Mutating a nanobody against an ArpU family transcriptional regulator

The target, an ArpU family regulator from Ligilactobacillus saerimneri: MGILGFRQVDQKATAKKVRKFFDDDFMLCVRKMNRRPQDLKSPQYDPQPKGNTIGNSSEEAIIEHIDLEEVYRAVAVAIRNCSRRSNLILVGRYLDGIPDSIMQERLGLEHTHYGESKNWALNEFADRVQAQLPSLDLHVYK

The starting nanobody (VHH): QVQLVESGGGLVQVGGSLRLSCVVSGSTSSRDLIGWYRQAPGKRREMVADIDDIGQTMYAGSVKGRFTISRDNAKKTSYLQMNNVKPEDTGVYYCRLLDYDSYWGQGTQVTVSS

Predicted structure:
């Protein structure tokens, strides 16, 4: 329990839920938008202004697309705002599809330290993605 | 054309201290991961410590509590303070800067005399 009164998080369980999110829900999201995970790296999801979001119109068909776009944007912003170590892990593993063994070699970390860094990255992502889209809470609480 | 130059290596007695420096030139990124790695003869290169753009650090278990990594962004320099050195700390120490590309220095030899 921190001074700000936030609920206690089971970090290991949260990391597991975030991994499942990337493997299942996010992959489905990008497929339904006719995109790829790598497309989050494109300049259009850079923090620079690009104009209004998709779905500013009142059409009902666009309402479902807006929801997917909000998830996609929240993921993009959350990954971008992570610390550099977390960002490198998340981009490599979940956007570029690089296996953990190769990511471990790339970072030069022994097995246990790579696992700790990845767990940290997944928990940081959970915090940041919820800040971007409060309905997307990937935490598992104690 | 990013360049990393290590300095401060040399001979140090067991239990002594040594500070390594890594000066980065040519980089304009403020969102980098700066690390120190070492390689002993006949062994693989291993991470010693790293520090990211917001100051979060990580240490190998073998050096935790003895080594301290820091960075001075104004001087574009990373430091590795090595205290209470052991014979196992002998090796070539490399500075690394990881952005989307990985850049390595030439390395600096640290030799711990028993």
């Amino acid at each position: 329990m921190g001074i700000l009164g936030f609920r206690q998080v089971d970090q290991k369980a949260t990391a597991k839920k975030v991994r499942k999110f990337f493997d299942d829900d996010f992959m489905l999201c990008v497929r339904k938008m006719n995109r790829r995970p790598q497309d989050l790296k494109s300049p259009q999801y850079d923090p620079q202004p690009k104009g209004n979001t998709i779905g500013n119109s009142s059409e009902e068909a666009i309402i479902e697309h807006i929801d997917l776009e909000e998830v996609y944007r929240a993921v993009a912003v959350a990954i971008r705002n992570c610390s550099r170590r977390s960002n490198l892990i998340l981009v490599g593993r979940y956007l570029d599809g690089i296996p953990d063994s190769i990511m471990q070699e790339r970072l030069g970390l022994e097995h246990t330290h790579y696992g700790e860094s990845k767990n940290w990255a997944l928990n940081e992502f959970a915090d940041r993605v919820q800040a971007q889209l409060p309905s997307l809470d990937l935490h598992v609480y104690k | 054309q990013v360049q990393l130059v290590e300095s401060g290596g040399g001979l140090v007695q067991v239990g002594g201290s040594l500070r390594l420096s890594c000066v980065v030139s040519g980089s304009t990124s403020s969102r980098d991961l700066i690390g120190w790695y070492r390689q002993a003869p006949g062994k693989r290169r291993e991470m010693v410590a790293d520090i990211d753009d917001i100051g979060q650090t990580m240490y190998a278990g073998s050096v935790k509590g003895r080594f301290t990594i820091s960075r001075d962004n104004a001087k574009k320099t990373s430091y590795l303070q090595m205290n209470n050195v052991k014979p196992e700390d002998t090796g070539v120490y490399y500075c690394r800067l990881l952005d989307y590309d990985s850049y390595w220095g030439q390395g600096t030899q640290v030799t711990v005399s028993s």

The site centers on target Arg84 and Arg85, neighbors in a helix. In the starting nanobody, Asp50 and Asp52 of CDR2 form salt bridges with Arg85, Asp99 of CDR3 pairs with Arg84, and Leu33 of CDR1 lies against both arginines. Binder Arg31 hydrogen-bonds to the target backbone just before this pair, while binder Arg96, Tyr37 and Met47 bond to the backbone of a second stretch, Arg106 to Gly108. Numbering is sequential along each chain and follows no antibody scheme.

All structures here are models, and every effect on binding is predicted by scoring them, not measured. Each candidate is built on, and compared with, the best design so far, called the parent.

The first candidate, Asp101Tyr in CDR3, is predicted to be strongly deleterious. Asp101 has no stable contact with the target, yet the mutant cannot be placed reliably on the site. The contacts don't explain this, though losing a negative charge or reshaping the loop might.

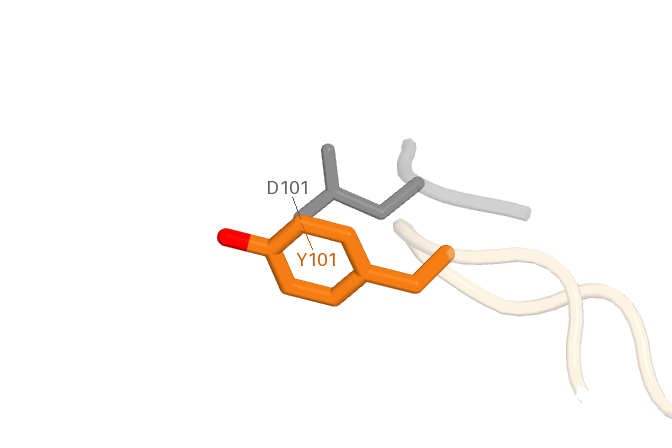
Asp101Tyr, with the old side chain gray and the new one orange; target residues, blue in these close-ups, are too distant to appear here. Dashes in these pictures mark polar contacts in a single prediction; the discussion ignores those that don't recur across predictions.

With Asp52Gln in CDR2, predicted affinity falls sharply. The aspartate forms a salt bridge with target Arg85, and the mutant has no convincing binding mode. Glutamine can still hydrogen-bond, but it is longer and uncharged, so it probably suits this basic patch less well.

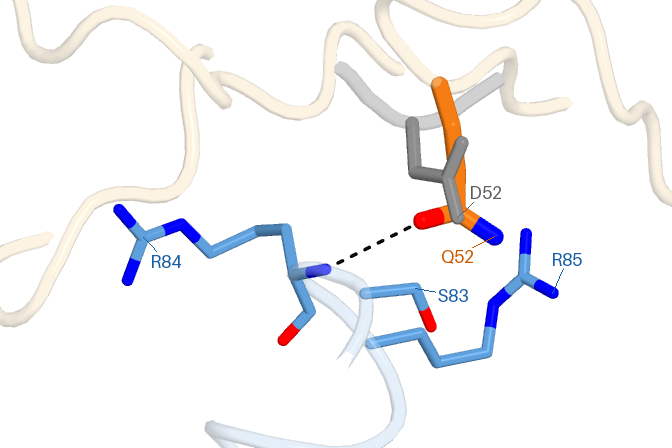
Asp52Gln beside target Ser83, Arg84 and Arg85.

Asp50Pro, also in CDR2, is far inferior by the score. It removes another salt bridge to target Arg85, and no dependable complex emerges. Proline also lacks a backbone NH and restricts the chain, so it may distort the strand as well as removing the charge.

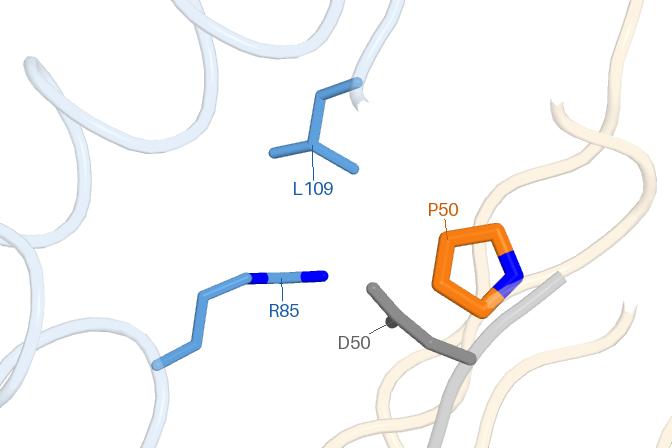
Asp50Pro with target Arg85 and Leu109.

Leu33Lys in CDR1 brings a large fall in predicted affinity. Leucine rests against target Arg84 and Arg85, whereas the lysine variant has no well-defined placement. Arginine offers a fair amount of surface for a nonpolar neighbor, but a positive charge beside these two is likely to be repelled.

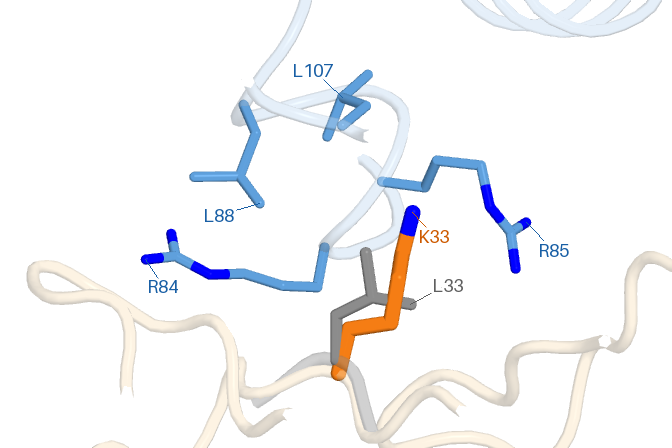
Leu33Lys laid onto the parent's pose, near target Arg84, Arg85, Leu88 and Leu107.

Ser30Asn in CDR1 is predicted to be beneficial, and this candidate becomes the parent. Neither residue contacts the target consistently. Elsewhere, binder Asp53 now packs against target Arg84 and binder Tyr100 against Leu88, while binder Met58 leaves Arg85 and binder Arg31 comes near the like charge of Arg84. Any benefit seems indirect, perhaps through how the loops settle.

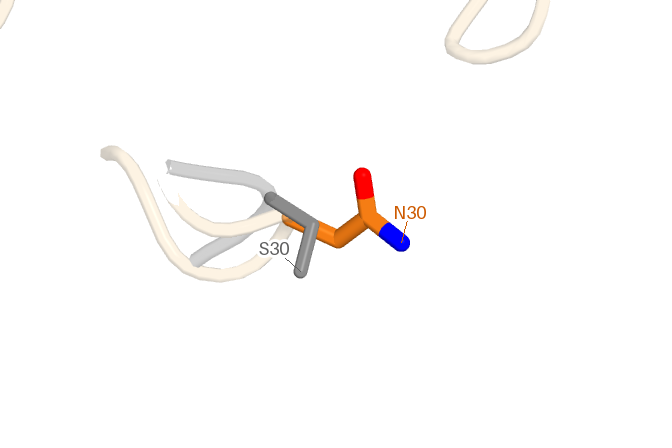
Ser30Asn, with no target residue near enough to draw.

Arg96Lys in CDR3 scores as far inferior. Arg96 hydrogen-bonds to the backbone of target Arg106, and with lysine the modelled complex becomes uncertain. Since the charge is kept, the position probably depends on arginine's longer reach or its flat, donor-rich guanidinium group.

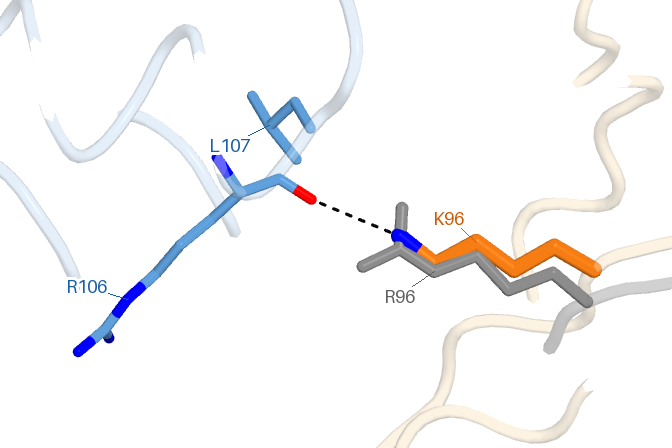
Arg96Lys next to target Arg106 and Leu107.

For Asp50Phe, predicted affinity falls steeply. The salt bridge to target Arg85 is no longer possible, and the nanobody finds no clear seat. Phenylalanine and proline are very different replacements with the same result, which suggests that the missing carboxylate is the shared problem.

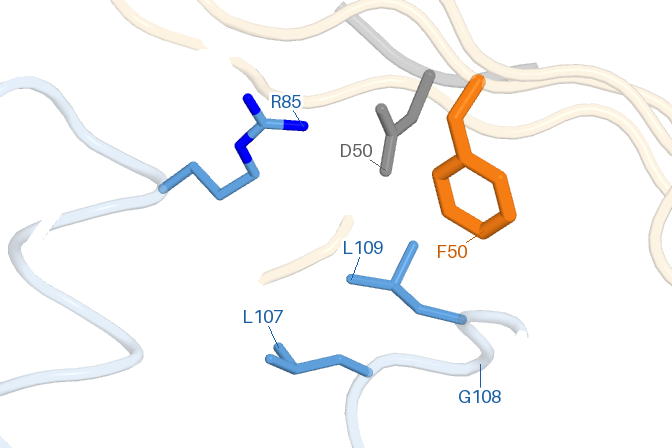
Asp50Phe among target Arg85, Leu107, Gly108 and Leu109.

Asp99Trp in CDR3 is predicted to be highly deleterious. The salt bridge with target Arg84 gives way to an indole that only grazes Arg84 and Leu88, and binder Met47 loses its packing against target Gly108. The large ring apparently buries too little surface to repay the lost charge pair.

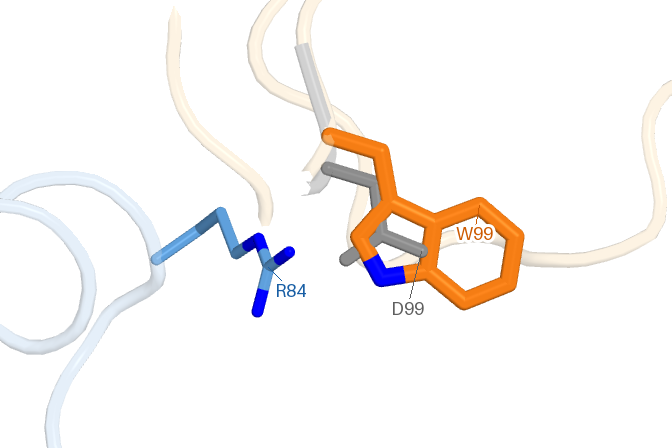
Asp99Trp and target Arg84.

With Asp32Tyr in CDR1, predicted affinity rises, and the mutation is carried forward. Both side chains merely brush target Arg84, so direct contacts offer little explanation. Binder Asp52 even loses its salt bridge to target Arg85. That bridge can evidently lapse while the aspartate remains, so the Asp52Gln result may reflect local charge or fit more than a single bond.

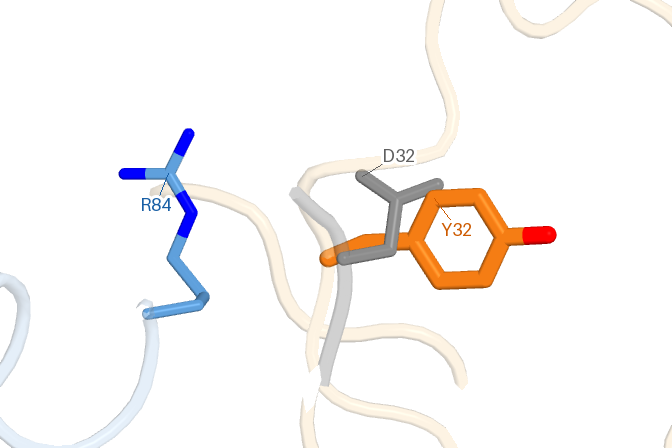
Asp32Tyr shown with target Arg84.

The next candidate combines Arg31Val, Tyr32Arg and Leu33Tyr in CDR1 with Leu98Trp in CDR3, and is far inferior by the score. In the parent, Arg31 bonds to the backbone of target Arg80 and Cys82, and both leucines lean on target Leu88. The variant has no trustworthy pose. Lost hydrogen bonds, crowding by the rings and a new positive charge near target Arg84 are all plausible causes that cannot be separated here.

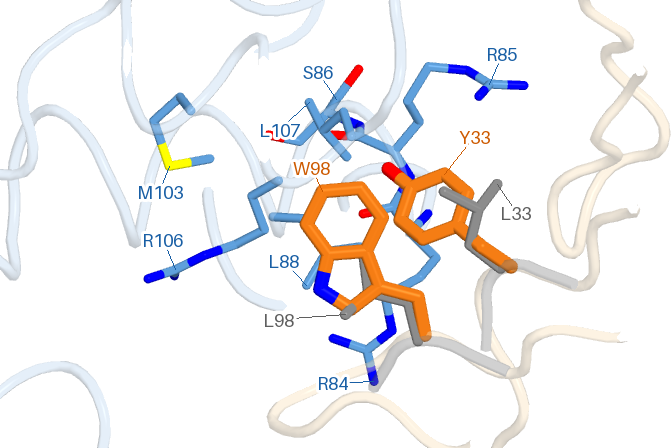
Leu98Trp and Leu33Tyr laid onto the parent's pose, with target residues including Arg84, Arg85, Leu88 and Leu107.

Gln56Lys in CDR2 is predicted to be about neutral, so the parent stays. Either residue hydrogen-bonds through its backbone to target Arg85 and lies against target Trp120. That probably accounts for the tolerance: the backbone bond needs no particular side chain, and both residues have methylene groups to lay on an indole ring.

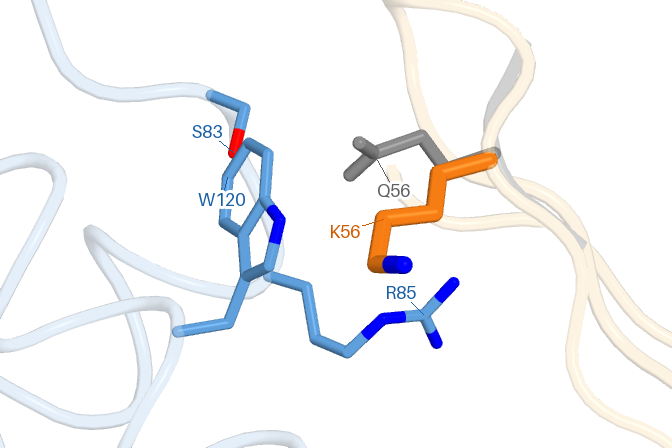
Gln56Lys with target Ser83, Arg85 and Trp120.

Gly55Glu and Gln56Lys in CDR2, together with Tyr100Asp and Ser102Asp in CDR3, give a candidate that is superior by the score, and all four pass into the new parent. Tyr100 hydrogen-bonds to target Arg84 and Asn87 and packs against Arg84, Leu88 and Val91. Asp100 trades all that for a salt bridge with Arg84, which binder Asp99 gives up. Binder Asp52 regains its bridge to Arg85, Lys56 keeps the glutamine's contacts, and positions 55 and 102 have no persistent contact before or after. Extra negative charge may suit this arginine-rich site, but no single mutation can take the credit.

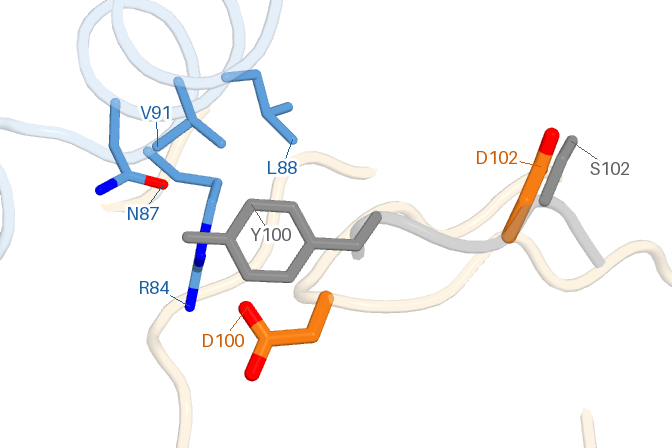
Tyr100Asp and Ser102Asp, with target Arg84, Asn87, Leu88 and Val91.

Arg31Phe, Leu33Ala, Asp50Pro and Lys56Phe, spread over CDR1 and CDR2, make predicted affinity fall a long way. No reliable complex is modelled. The set removes the side chain that bonds to target Arg80 and Cys82, shortens the one on Leu88, deletes a salt bridge to Arg85 and swaps the residue on Trp120. Asp50Pro is strongly deleterious alone in an earlier parent, so the others cannot be judged from this.

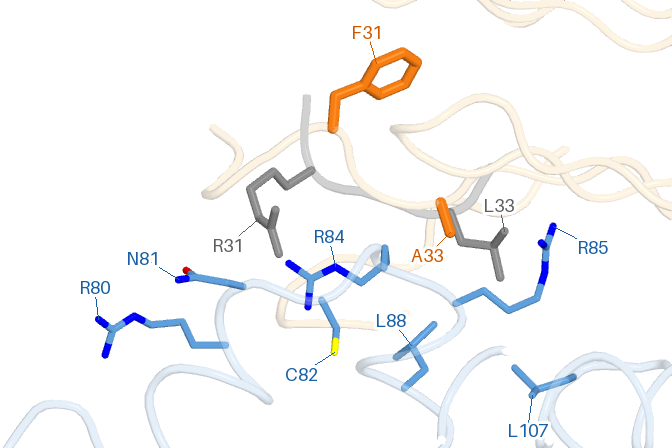
Arg31Phe and Leu33Ala laid onto the parent's pose, with target residues including Arg80, Cys82, Arg84 and Leu88.

Tyr32Asp, a return to the starting residue, is predicted to be strongly deleterious. Position 32 still only skims target Arg84, and the model even adds packing of binder Met58 on Arg85 and a hydrogen bond from the backbone of binder Asp99 to Arg84. Added contacts need not mean a better design. The result supports tyrosine here without revealing why.

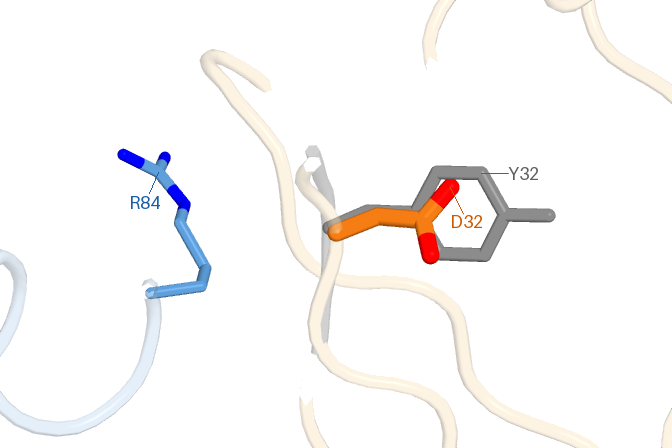
Tyr32Asp alongside target Arg84.

A candidate with Arg31Tyr, Asp52Ile, Ile54Pro and Asp99Gly, touching all three CDRs, is much inferior by the score. Its position on the target is unresolved. It gives up the guanidinium that bonds to target Arg80 and Cys82, an acid paired with Arg85 and the isoleucine resting on Ser83. Asp99 has only marginal contact in this parent, but glycine there, like proline at 54, could alter loop shape.

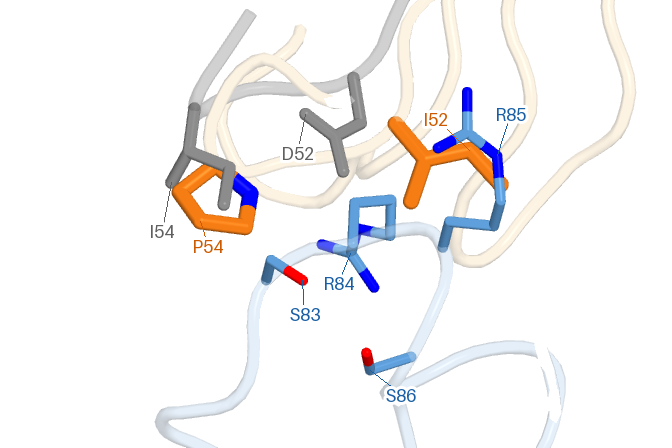
Asp52Ile and Ile54Pro laid onto the parent's pose, by target Ser83, Arg84, Arg85 and Ser86.

With Tyr32Phe, Ile51Phe, Met58Leu and Leu98Ile, predicted affinity falls heavily. In the parent, Met58 in CDR2 lies on target Leu109 and His113 and Leu98 on target Leu88, while Tyr32 and Ile51 hardly reach the target. The swaps look chemically mild, yet no credible binding mode remains. Side-chain shape may matter more than hydrophobicity alone, either at the interface or within the nanobody.

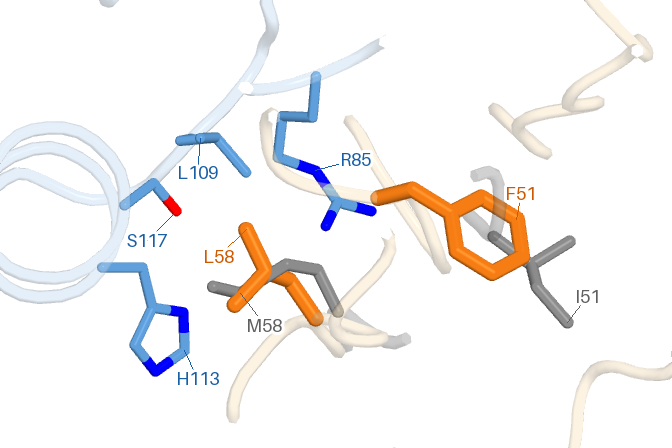
Met58Leu and Ile51Phe laid onto the parent's pose, with target Arg85, Leu109, His113 and Ser117.

Tyr32Phe, Asp53Ile, Thr57Leu and Asp99Ser together are predicted to be severely deleterious, and the complex is again poorly defined. Of the original residues, only Asp53 in CDR2 is closely engaged, packing on target Ser83 and Arg84 and hydrogen-bonding to the Arg84 backbone. An isoleucine side chain cannot make that bond, so it is a reasonable suspect, though not an isolated one.

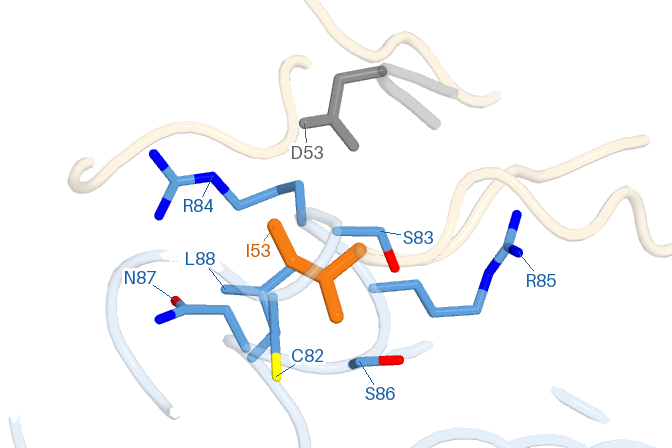
Asp53Ile laid onto the parent's pose, along target Cys82 through Leu88.

Tyr32Leu is far inferior to the parent by the score. Leucine makes the same glancing contact with target Arg84, but binder Arg31 loses both its backbone hydrogen bond to Arg84 and its closeness to that charge, and binder Met47 comes off target Gly108. Binder Asp99 recovers its salt bridge to Arg84 without rescuing the result. One reading is that tyrosine supports a CDR1 conformation that neither leucine nor aspartate holds as well.

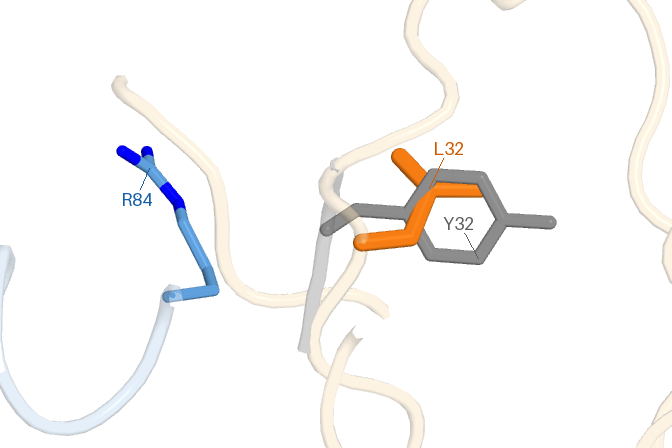
Tyr32Leu near target Arg84.

The best design overall carries Ser30Asn, Asp32Tyr, Gly55Glu, Gln56Lys, Tyr100Asp and Ser102Asp. It is far superior to the start by the score, and its interface is modelled with confidence.

Its sequence: QVQLVESGGGLVQVGGSLRLSCVVSGSTSNRYLIGWYRQAPGKRREMVADIDDIEKTMYAGSVKGRFTISRDNAKKTSYLQMNNVKPEDTGVYYCRLLDDDDYWGQGTQVTVSS

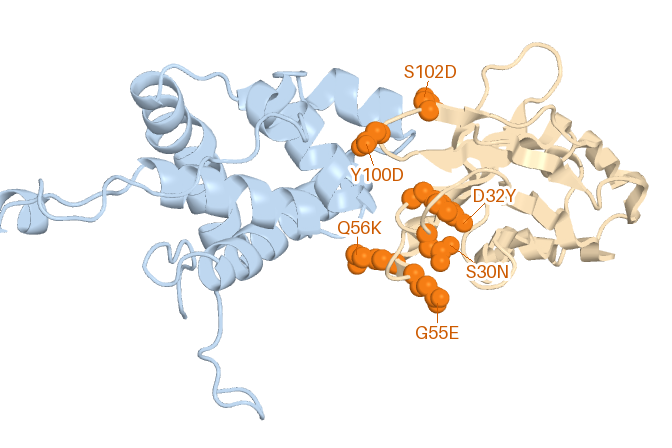
The whole final complex, with the target pale blue, the nanobody pale orange and the side chains that differ from the start as orange spheres.

For this target, the predictions favor acidic side chains around Arg84 and Arg85: binder Asp50 and Asp52 at Arg85, Asp53 at the backbone of Arg84, and a CDR3 aspartate, at 99 or 100, paired with the Arg84 side chain. Positive residues still have a place where they bond to target backbone. Binder Arg96 is strongly preferred over lysine, and Arg31 has a similar role, although it is only ever changed alongside other residues.

Around that polar center, the favored design keeps moderate-sized nonpolar side chains: binder Leu33 and Leu98 on target Leu88, Ile54 on Ser83, and Met58 on Leu109 and His113. Binder position 56 accepts glutamine or lysine against target Trp120. The predictions also prefer Asn30 and Tyr32 in CDR1 despite little or no direct contact. They disfavor lysine at 33, uncharged replacements at 50 and 52, bulky aromatics in place of Asp99 or Asp101, and aspartate or leucine at 32.